Mutations in a minibinder against a Streptomyces acyl carrier protein

The target is an acyl carrier protein from Streptomyces.

Target sequence: MTDVTYEAVMRQVVDALADDMKIPREKIVADSHVFNDLGMDSVDLLSVVTLLEDRFDVTILDEETQHMFIVKDIVEIIHNRLARS

Starting binder sequence: MSREERRRRARAELRRRQKRIDAEYRRGFRNRVQYIFRKYGPDSPEAIEEIKNAFRRFFVEEFKVLRRLLREALEALQ

Predicted structure:
Amino acid sequence: MTDVTYEAVMRQVVDALADDMKIPREKIVADSHVFNDLGMDSVDLLSVVTLLEDRFDVTILDEETQHMFIVKDIVEIIHNRLARS
Amino acid sequence: MSREERRRRARAELRRRQKRIDAEYRRGFRNRVQYIFRKYGPDSPEAIEEIKNAFRRFFVEEFKVLRRLLREALEALQ
């Protein structure tokens, strides 16, 4: 069940940000802040969250969203959810 | 309709409603901060910590409402 690696999750998060939000890939690094560095707003983050939930077949808890401002934290939340299933 | 088009339309609908929702939650947060200042005083460590907690709570509650509305918009567009 949990055969998805951290790197695979990172790749999908980067793809979502680059392709769905039209963010230049060079701006998308592990420490990037989605609001401050990538120019997103809360609707943009919501859209990415829902896309990732669908892609990985996971549910991100409402209280977890307060920890999803840095790219690496998004990846960690998804990866950890996959590890527990 | 494609999944991408449906998502795009749902986001557009949500953005039209977002301004009012955001204003409502910002007002709620400001009211909570006023209460915290009355209760603890503005310079107390307790007030500072309570403001941080209030900010996190209001962000999560607004995001929760927006998530529900996005899901409803997506369902309506199927």

All structures and changes in binding described here come from computation, and none from experiment.

Round 1 applies Arg3→His + Arg56→Tyr to the starting binder. Arg3, in helix 1, only grazes target Asp54, while Arg56, in helix 2, rests against target Gln66. The pair is predicted to be tolerated, with no gain, and is not kept. Neither new side chain holds a steady contact, which suggests that the original contacts contribute little.

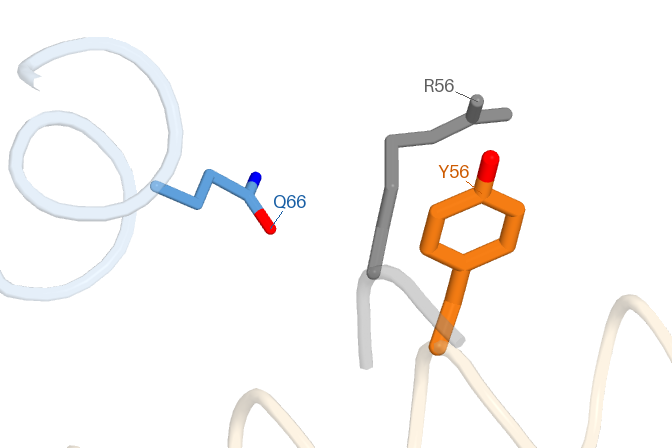
Arg56→Tyr near target Gln66, with the old side chain in gray, the new one in orange and the target residue in blue. In every panel, a dashed line is a polar contact in that particular model; the text goes by what most predictions agree on, which may be fewer bonds.

Round 2 tests Leu14→Ile in helix 1, where the leucine lies against target Val43. Predicted binding is essentially unchanged, and the starting design stays. Isoleucine meets the same valine, so this nonpolar contact seems indifferent to where the side chain branches.

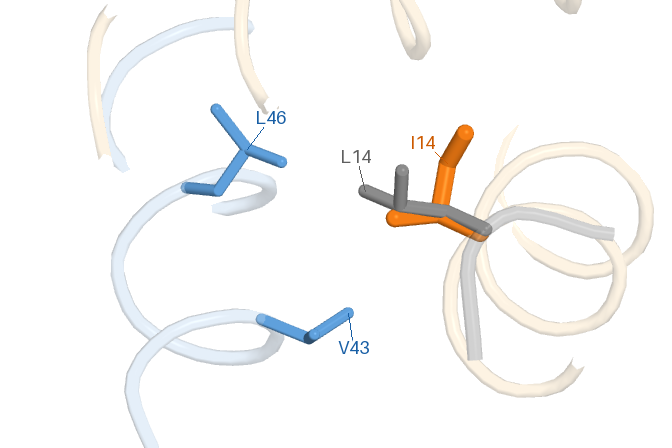
Leu14→Ile beside target Val43 and Leu46.

Round 3 makes Arg7→Gly + Phe59→His. In helix 1, Arg7 forms a salt bridge with target Asp20, hydrogen-bonds to target Ser47 and Thr50, and touches target Leu51. In helix 2, Phe59 lies across target Thr65, Gln66 and Phe69. The combination is predicted to be severely damaging and is discarded. The variant cannot be placed reliably on the target, so its contacts are unknown. Glycine may loosen the helix, and histidine may be too polar to replace phenylalanine, but the two effects cannot be separated.

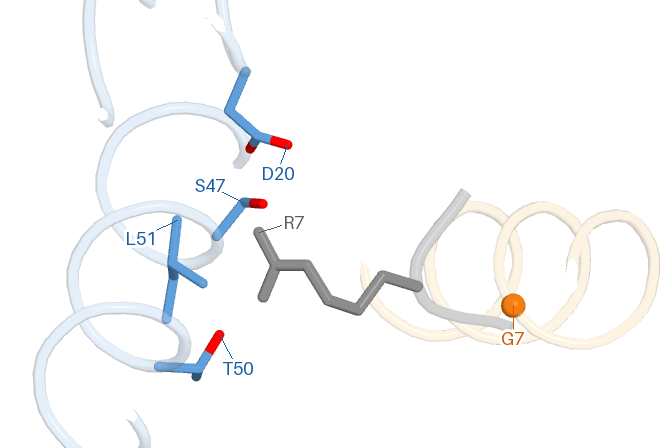
Arg7→Gly, overlaid on the earlier design's pose, with target Asp20, Ser47, Thr50 and Leu51.

Round 4 introduces Leu70→Phe late in helix 2, where the leucine contacts target Leu46 and Thr50. The mutation is predicted to strengthen binding, and the variant becomes the best design so far. The ring keeps both contacts and adds target Ser47. Target Leu46 also gains binder Leu14 and Leu66 as neighbors while losing binder Arg67. The larger side chain probably gives this stretch of target helix a more complete nonpolar cover.

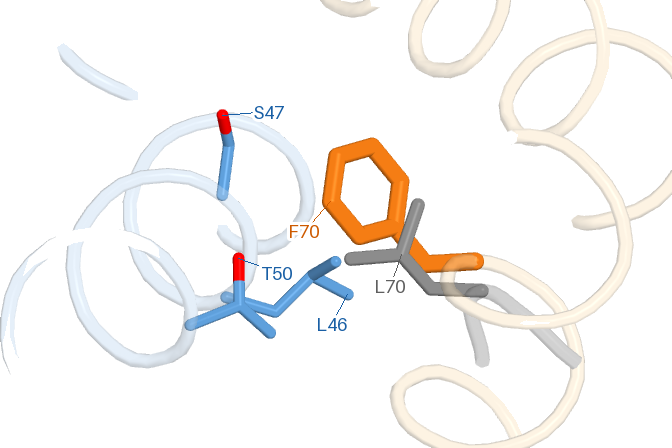
Leu70→Phe with target Leu46, Ser47 and Thr50.

In round 5, the mutation is Arg11→Ala in helix 1. The arginine now forms salt bridges with target Asp20 and Asp44, lies against target Met21, Val43 and Ser47, and hydrogen-bonds to that serine. The change is computed to be neutral and is not adopted. Alanine only brushes target Val43, and binder Arg7 loses its hydrogen bonds to target Ser47. Arginine's many contacts apparently bring little net benefit, perhaps because holding a flexible, charged side chain away from water is costly.

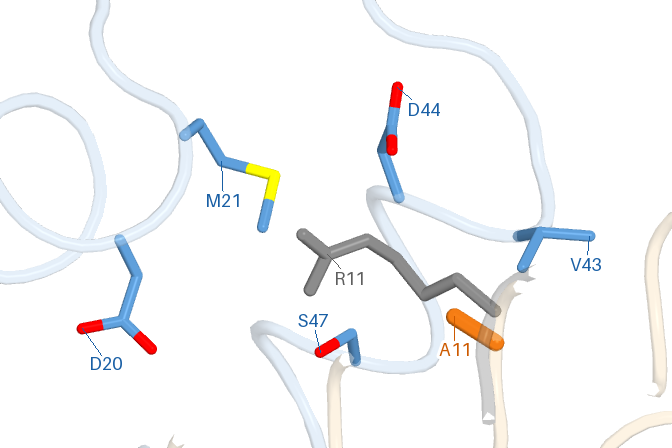
Arg11→Ala among target Asp20, Met21, Val43, Asp44 and Ser47.

Round 6 tries Leu66→Ile in helix 2, at a leucine that touches target Leu46. This variant greatly underperforms in silico and is dropped. Isoleucine still reaches the same residue, although binder Arg11 parts from target Met21 and Val43, and binder Glu4 loses a salt bridge with target Lys22. The local contact does not explain so large a loss; branching next to the backbone may suit the helix or its packing poorly.

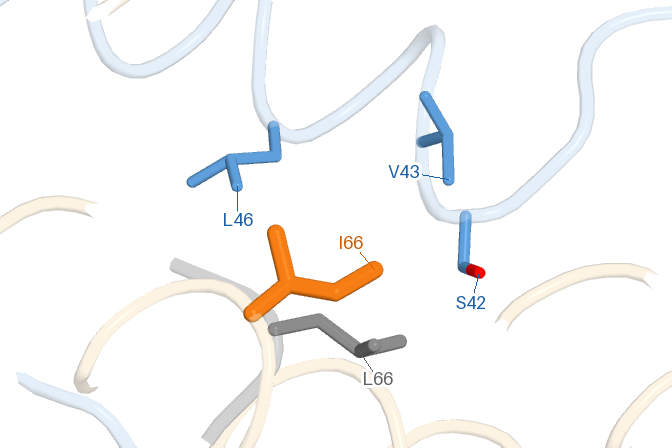
Leu66→Ile near target Ser42, Val43 and Leu46.

Round 7 tests Arg11→Leu, again replacing the arginine that engages target Asp20, Met21, Val43, Asp44 and Ser47. The mutation is computed to be favorable and is carried forward with Phe70. Leucine settles against target Leu46 and Ser47. Binder Gln18 gains a hydrogen bond to target Asp41 and binder Phe55 reaches target Phe69, while binder Leu14 loses its contacts. Since alanine gives no gain, the benefit likely comes from nonpolar bulk and not simply from removing the charge.

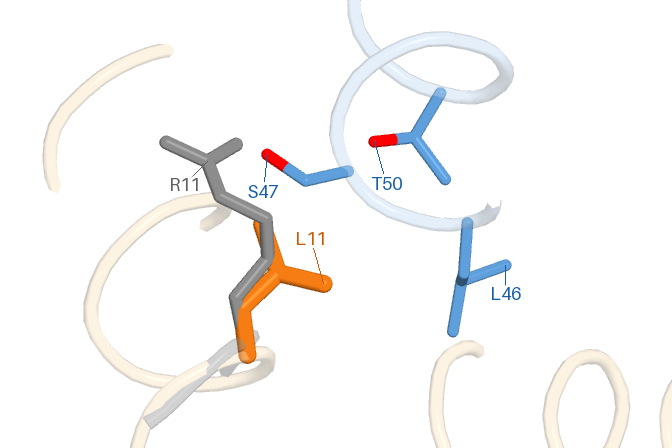
Arg11→Leu, with the old binder overlaid on the new pose, beside target Leu46, Ser47 and Thr50.

Round 8 applies Val33→Ala + Lys64→Arg. Val33, in helix 1, has no lasting contact with the target, and Lys64, in helix 2, leans on target Asp62. Together they leave predicted binding about where it was, and neither is retained. Ala33 stays clear of the target, while Arg64 adds a salt bridge to target Asp62. An ion pair competing with water may simply be worth little here.

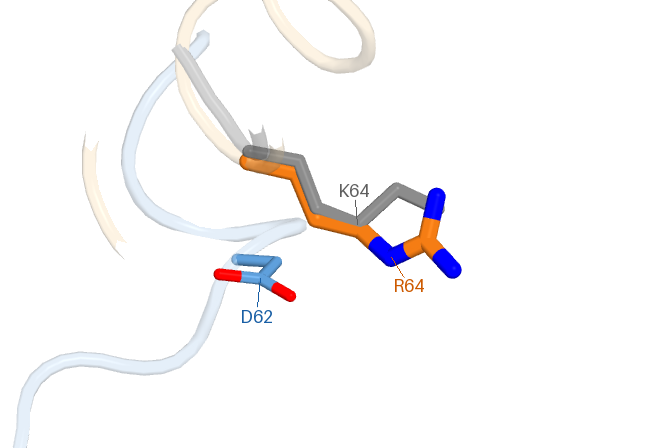
Lys64→Arg next to target Asp62.

Round 9 makes Arg7→Glu + Arg17→Pro, both in helix 1. Arg7 still engages target Asp20, Ser47, Thr50 and Leu51, whereas Arg17 has no steady partner on the target. The pair is predicted to weaken binding and is rejected. Glu7 loses the arginine's contacts and sits near the like charge of target Asp54, and Pro17 makes no stable contact. Repulsion could be responsible, but so could proline, which interrupts the backbone hydrogen bonding of a helix.

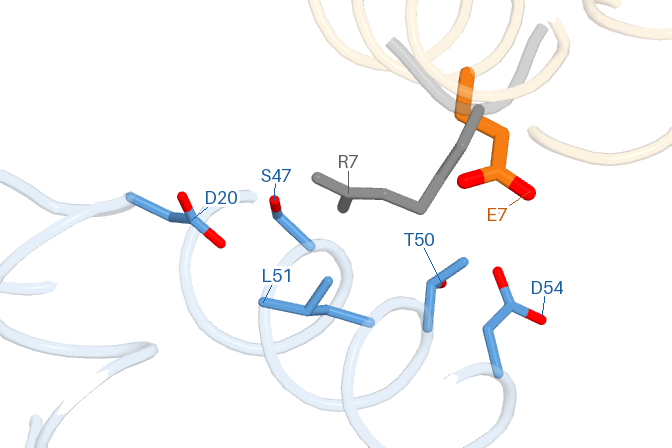
Arg7→Glu with target Asp20, Ser47, Thr50, Leu51 and Asp54.

Round 10 tests Arg38→Ala, far along helix 1, where the arginine does not engage the target. The mutation is predicted to be tolerated but is not carried forward. Alanine makes no contact either, and it generally sits well in a helix.

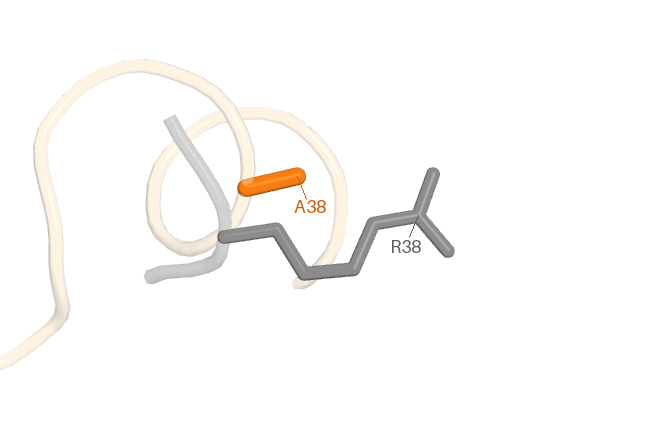
Arg38→Ala, with no target residue close enough to draw.

In round 11, Arg6→Lys alters an early helix 1 residue that lacks a steady target contact. In silico, the variant roughly matches the best design so far, which stays. Lysine also remains off the interface and preserves the charge, so presumably little changes.

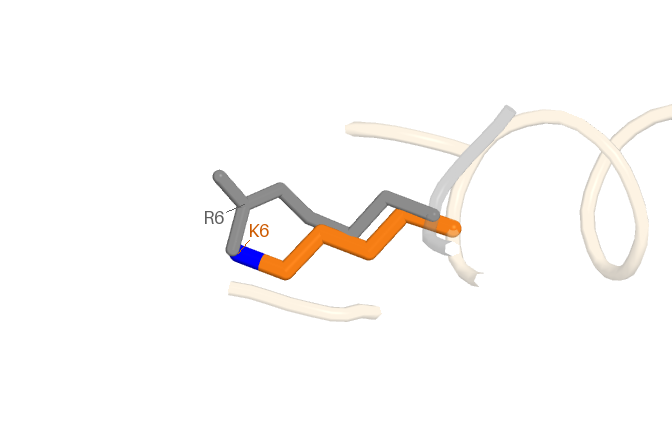
Arg6→Lys, with no target residue in drawing range.

Round 12 introduces Glu24→Lys in the middle of helix 1, where the glutamate holds no contact with the target. The effect is computed to be negligible, and glutamate is retained. Lysine finds no partner, which suggests that added positive charge away from the interface does little, even against this acidic target.

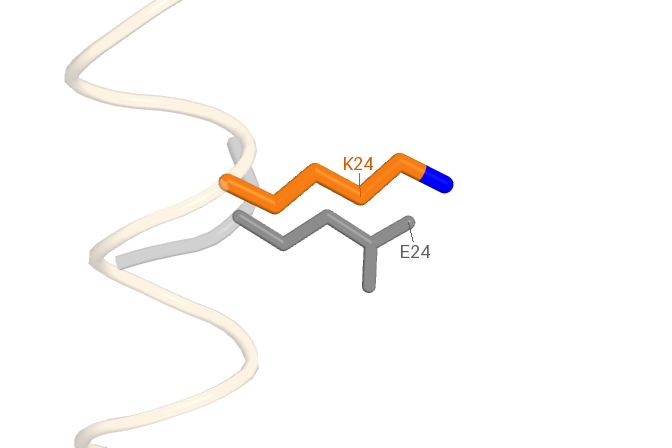
Glu24→Lys, with no target residue near enough to show.

Round 13 tries Arg67→Lys in helix 2. The arginine forms salt bridges with target Glu53 and Asp62 and a hydrogen bond to the backbone of target Ile60. The exchange is predicted to be tolerated, without benefit, so arginine stays. Lysine keeps the links to target Asp62 and Ile60, gives up target Glu53 and touches target Leu46. Either long, positively charged side chain appears able to serve this acidic patch.

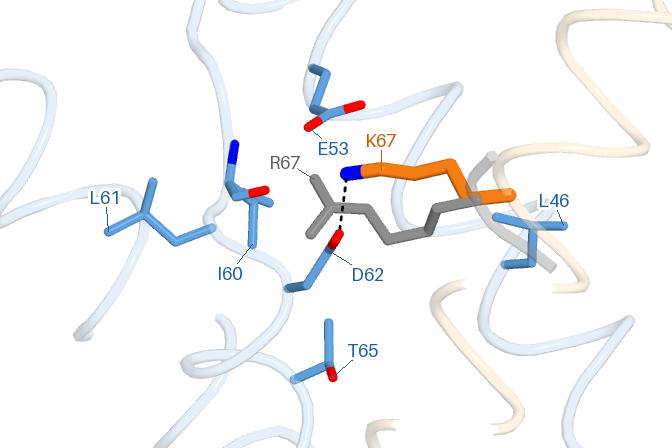
Arg67→Lys among target Leu46, Glu53, Ile60, Leu61, Asp62 and Thr65.

Round 14 applies Arg56→Ala + Phe63→Leu in helix 2. Arg56 at this point only skims target Gln66, while Phe63 presses against target Leu45, Leu46 and Thr65. The pair is computed to be strongly unfavorable and is discarded. Ala56 skims the same glutamine, but Leu63 retains only target Thr65, and binder Phe59 loses target Gln66. Losing the ring's reach to the target leucines is the likelier cause, although neither mutation is tested alone.

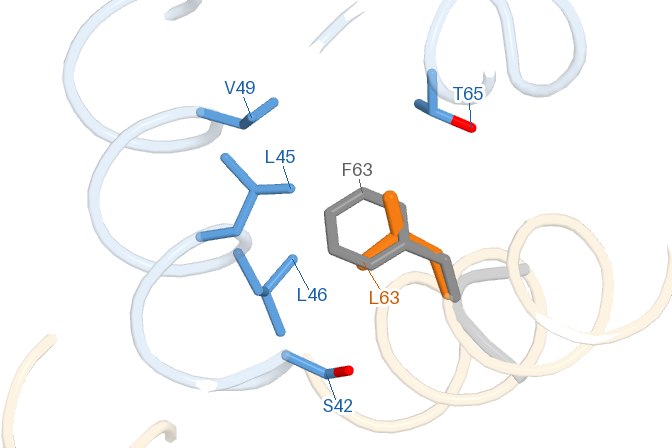
Phe63→Leu with target Ser42, Leu45, Leu46, Val49 and Thr65.

Round 15 makes Arg7→Asp + Lys52→Asp. Arg7 holds its contacts with target Asp20, Ser47, Thr50 and Leu51, and Lys52, in helix 2, has no persistent target contact. The variant outperforms the best design so far in silico and replaces it. Asp7 only grazes target Thr50, and Asp52 stays off the interface. Elsewhere, binder Leu14 regains target Val43, binder Val60 meets target Glu63, and binder Arg56 hydrogen-bonds to the backbone of target Gln66, while binder Leu11 loses target Leu46.

The aspartates' own contacts do not explain the gain, and neither can take the credit alone; the binder may sit slightly differently. Arg7 does appear dispensable, which shifts suspicion in rounds 3 and 9 toward His59 and Pro17 without clearing Gly7 or Glu7.

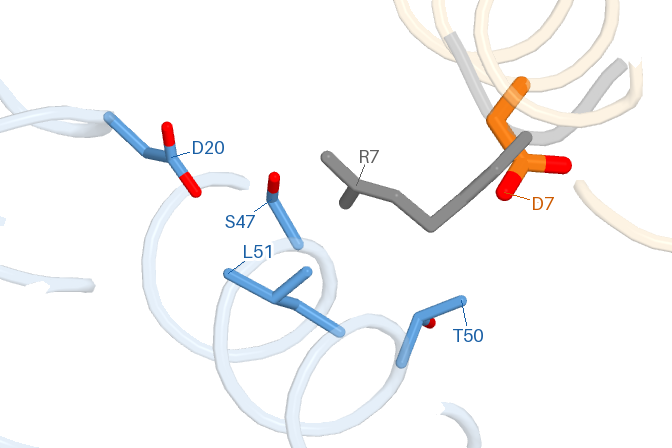
Arg7→Asp with target Asp20, Ser47, Thr50 and Leu51.

Round 16 tests Glu62→Ala in helix 2, at a binder glutamate with no stable target contact. The mutation is predicted to weaken binding greatly and is not kept. Alanine makes no contact either, yet the contacts of helix 1 rearrange. Binder Leu11 and Leu14 leave target Ser47 and Val43, binder Lys19 takes over from Arg15 at target Asp41, and binder Asp22 approaches that like charge. Binder Glu62 may help hold the helices in position, though the contacts do not establish this.

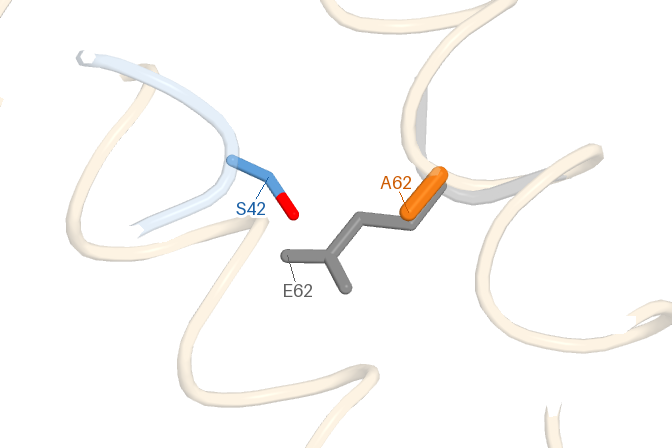
Glu62→Ala near target Ser42.

In round 17, Leu11→Ser replaces the helix 1 leucine that rests on target Ser47. The change is predicted to be highly damaging, so leucine stays. Serine hydrogen-bonds to the same target residue, but binder Leu66 loses target Val43. A small polar group apparently cannot substitute for nonpolar bulk here, consistent with leucine also faring better than arginine and alanine.

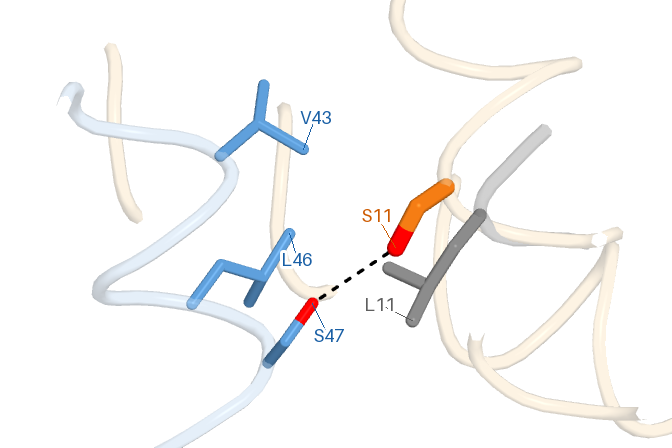
Leu11→Ser beside target Val43, Leu46 and Ser47.

Round 18 tries Leu66→Ser in helix 2, where the leucine now lies against target Ser42 and Val43. The variant underperforms in silico by a wide margin and is dropped. Serine scarcely reaches target Leu46, binder Phe63 loses target Leu45, and binder Gln18 loses its hydrogen bond to target Asp41. Together with the isoleucine result, this suggests that the position needs leucine's shape as well as its nonpolar character.

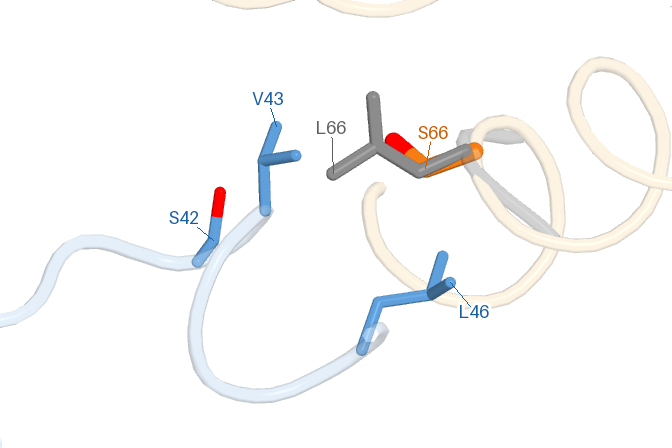
Leu66→Ser near target Ser42, Val43 and Leu46.

Round 19 introduces Arg3→Lys at the start of helix 1, where the arginine now forms a salt bridge with target Asp54. Computed binding hardly moves, and arginine is kept. Lysine forms the same bridge, which probably accounts for the tie.

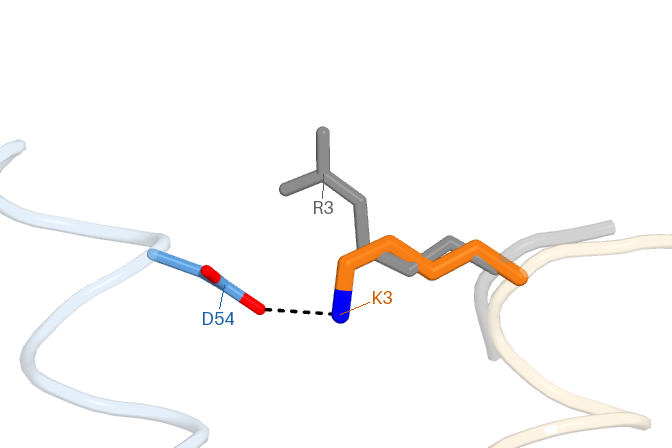
Arg3→Lys next to target Asp54.

The best design overall is that of round 15, carrying Arg7→Asp + Arg11→Leu + Lys52→Asp + Leu70→Phe. It far outperforms the starting design in silico, and its interface is predicted with confidence.

Final binder sequence: MSREERDRRALAELRRRQKRIDAEYRRGFRNRVQYIFRKYGPDSPEAIEEIDNAFRRFFVEEFKVLRRLFREALEALQ

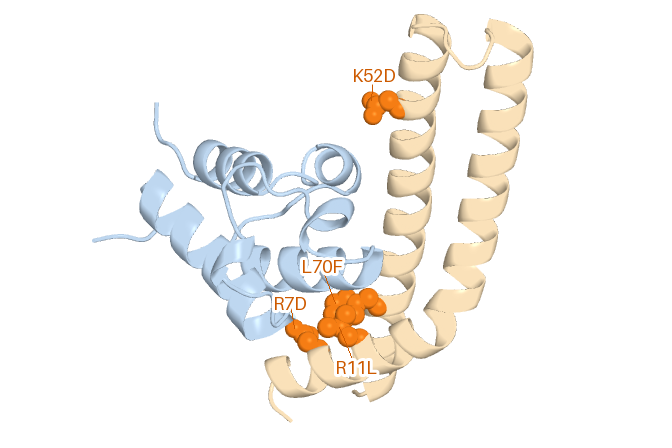
The final complex, with the target in pale blue, the binder in pale orange and the side chains that differ from the start as orange spheres.

Against this target, the predictions favor large nonpolar side chains over the target helix running from Ser42 to Thr50. On the binder, that means leucine at 11 and 66, phenylalanine at 70 and probably phenylalanine at 63, with leucine or isoleucine at 14. Binder Phe55 and Phe59 extend the cover to target Phe69, although their individual contributions are untested.

Around this core, the modelled interface pairs basic residues with the target's acids: binder Arg3 with target Asp54, binder Arg15 with target Asp41 and Asp44, and binder Arg67 with target Glu53 and Asp62. Lysine serves about as well at 3 and 67. More salt bridges do not necessarily improve predicted binding, since the best design gives up those of Arg7 and Arg11. The predictions disfavor serine at binder positions 11 and 66, isoleucine at 66 and, less certainly, glycine or proline in helix 1 and smaller replacements for Phe59 and Phe63. They also favor keeping binder Glu62, even though it makes no steady contact with the target.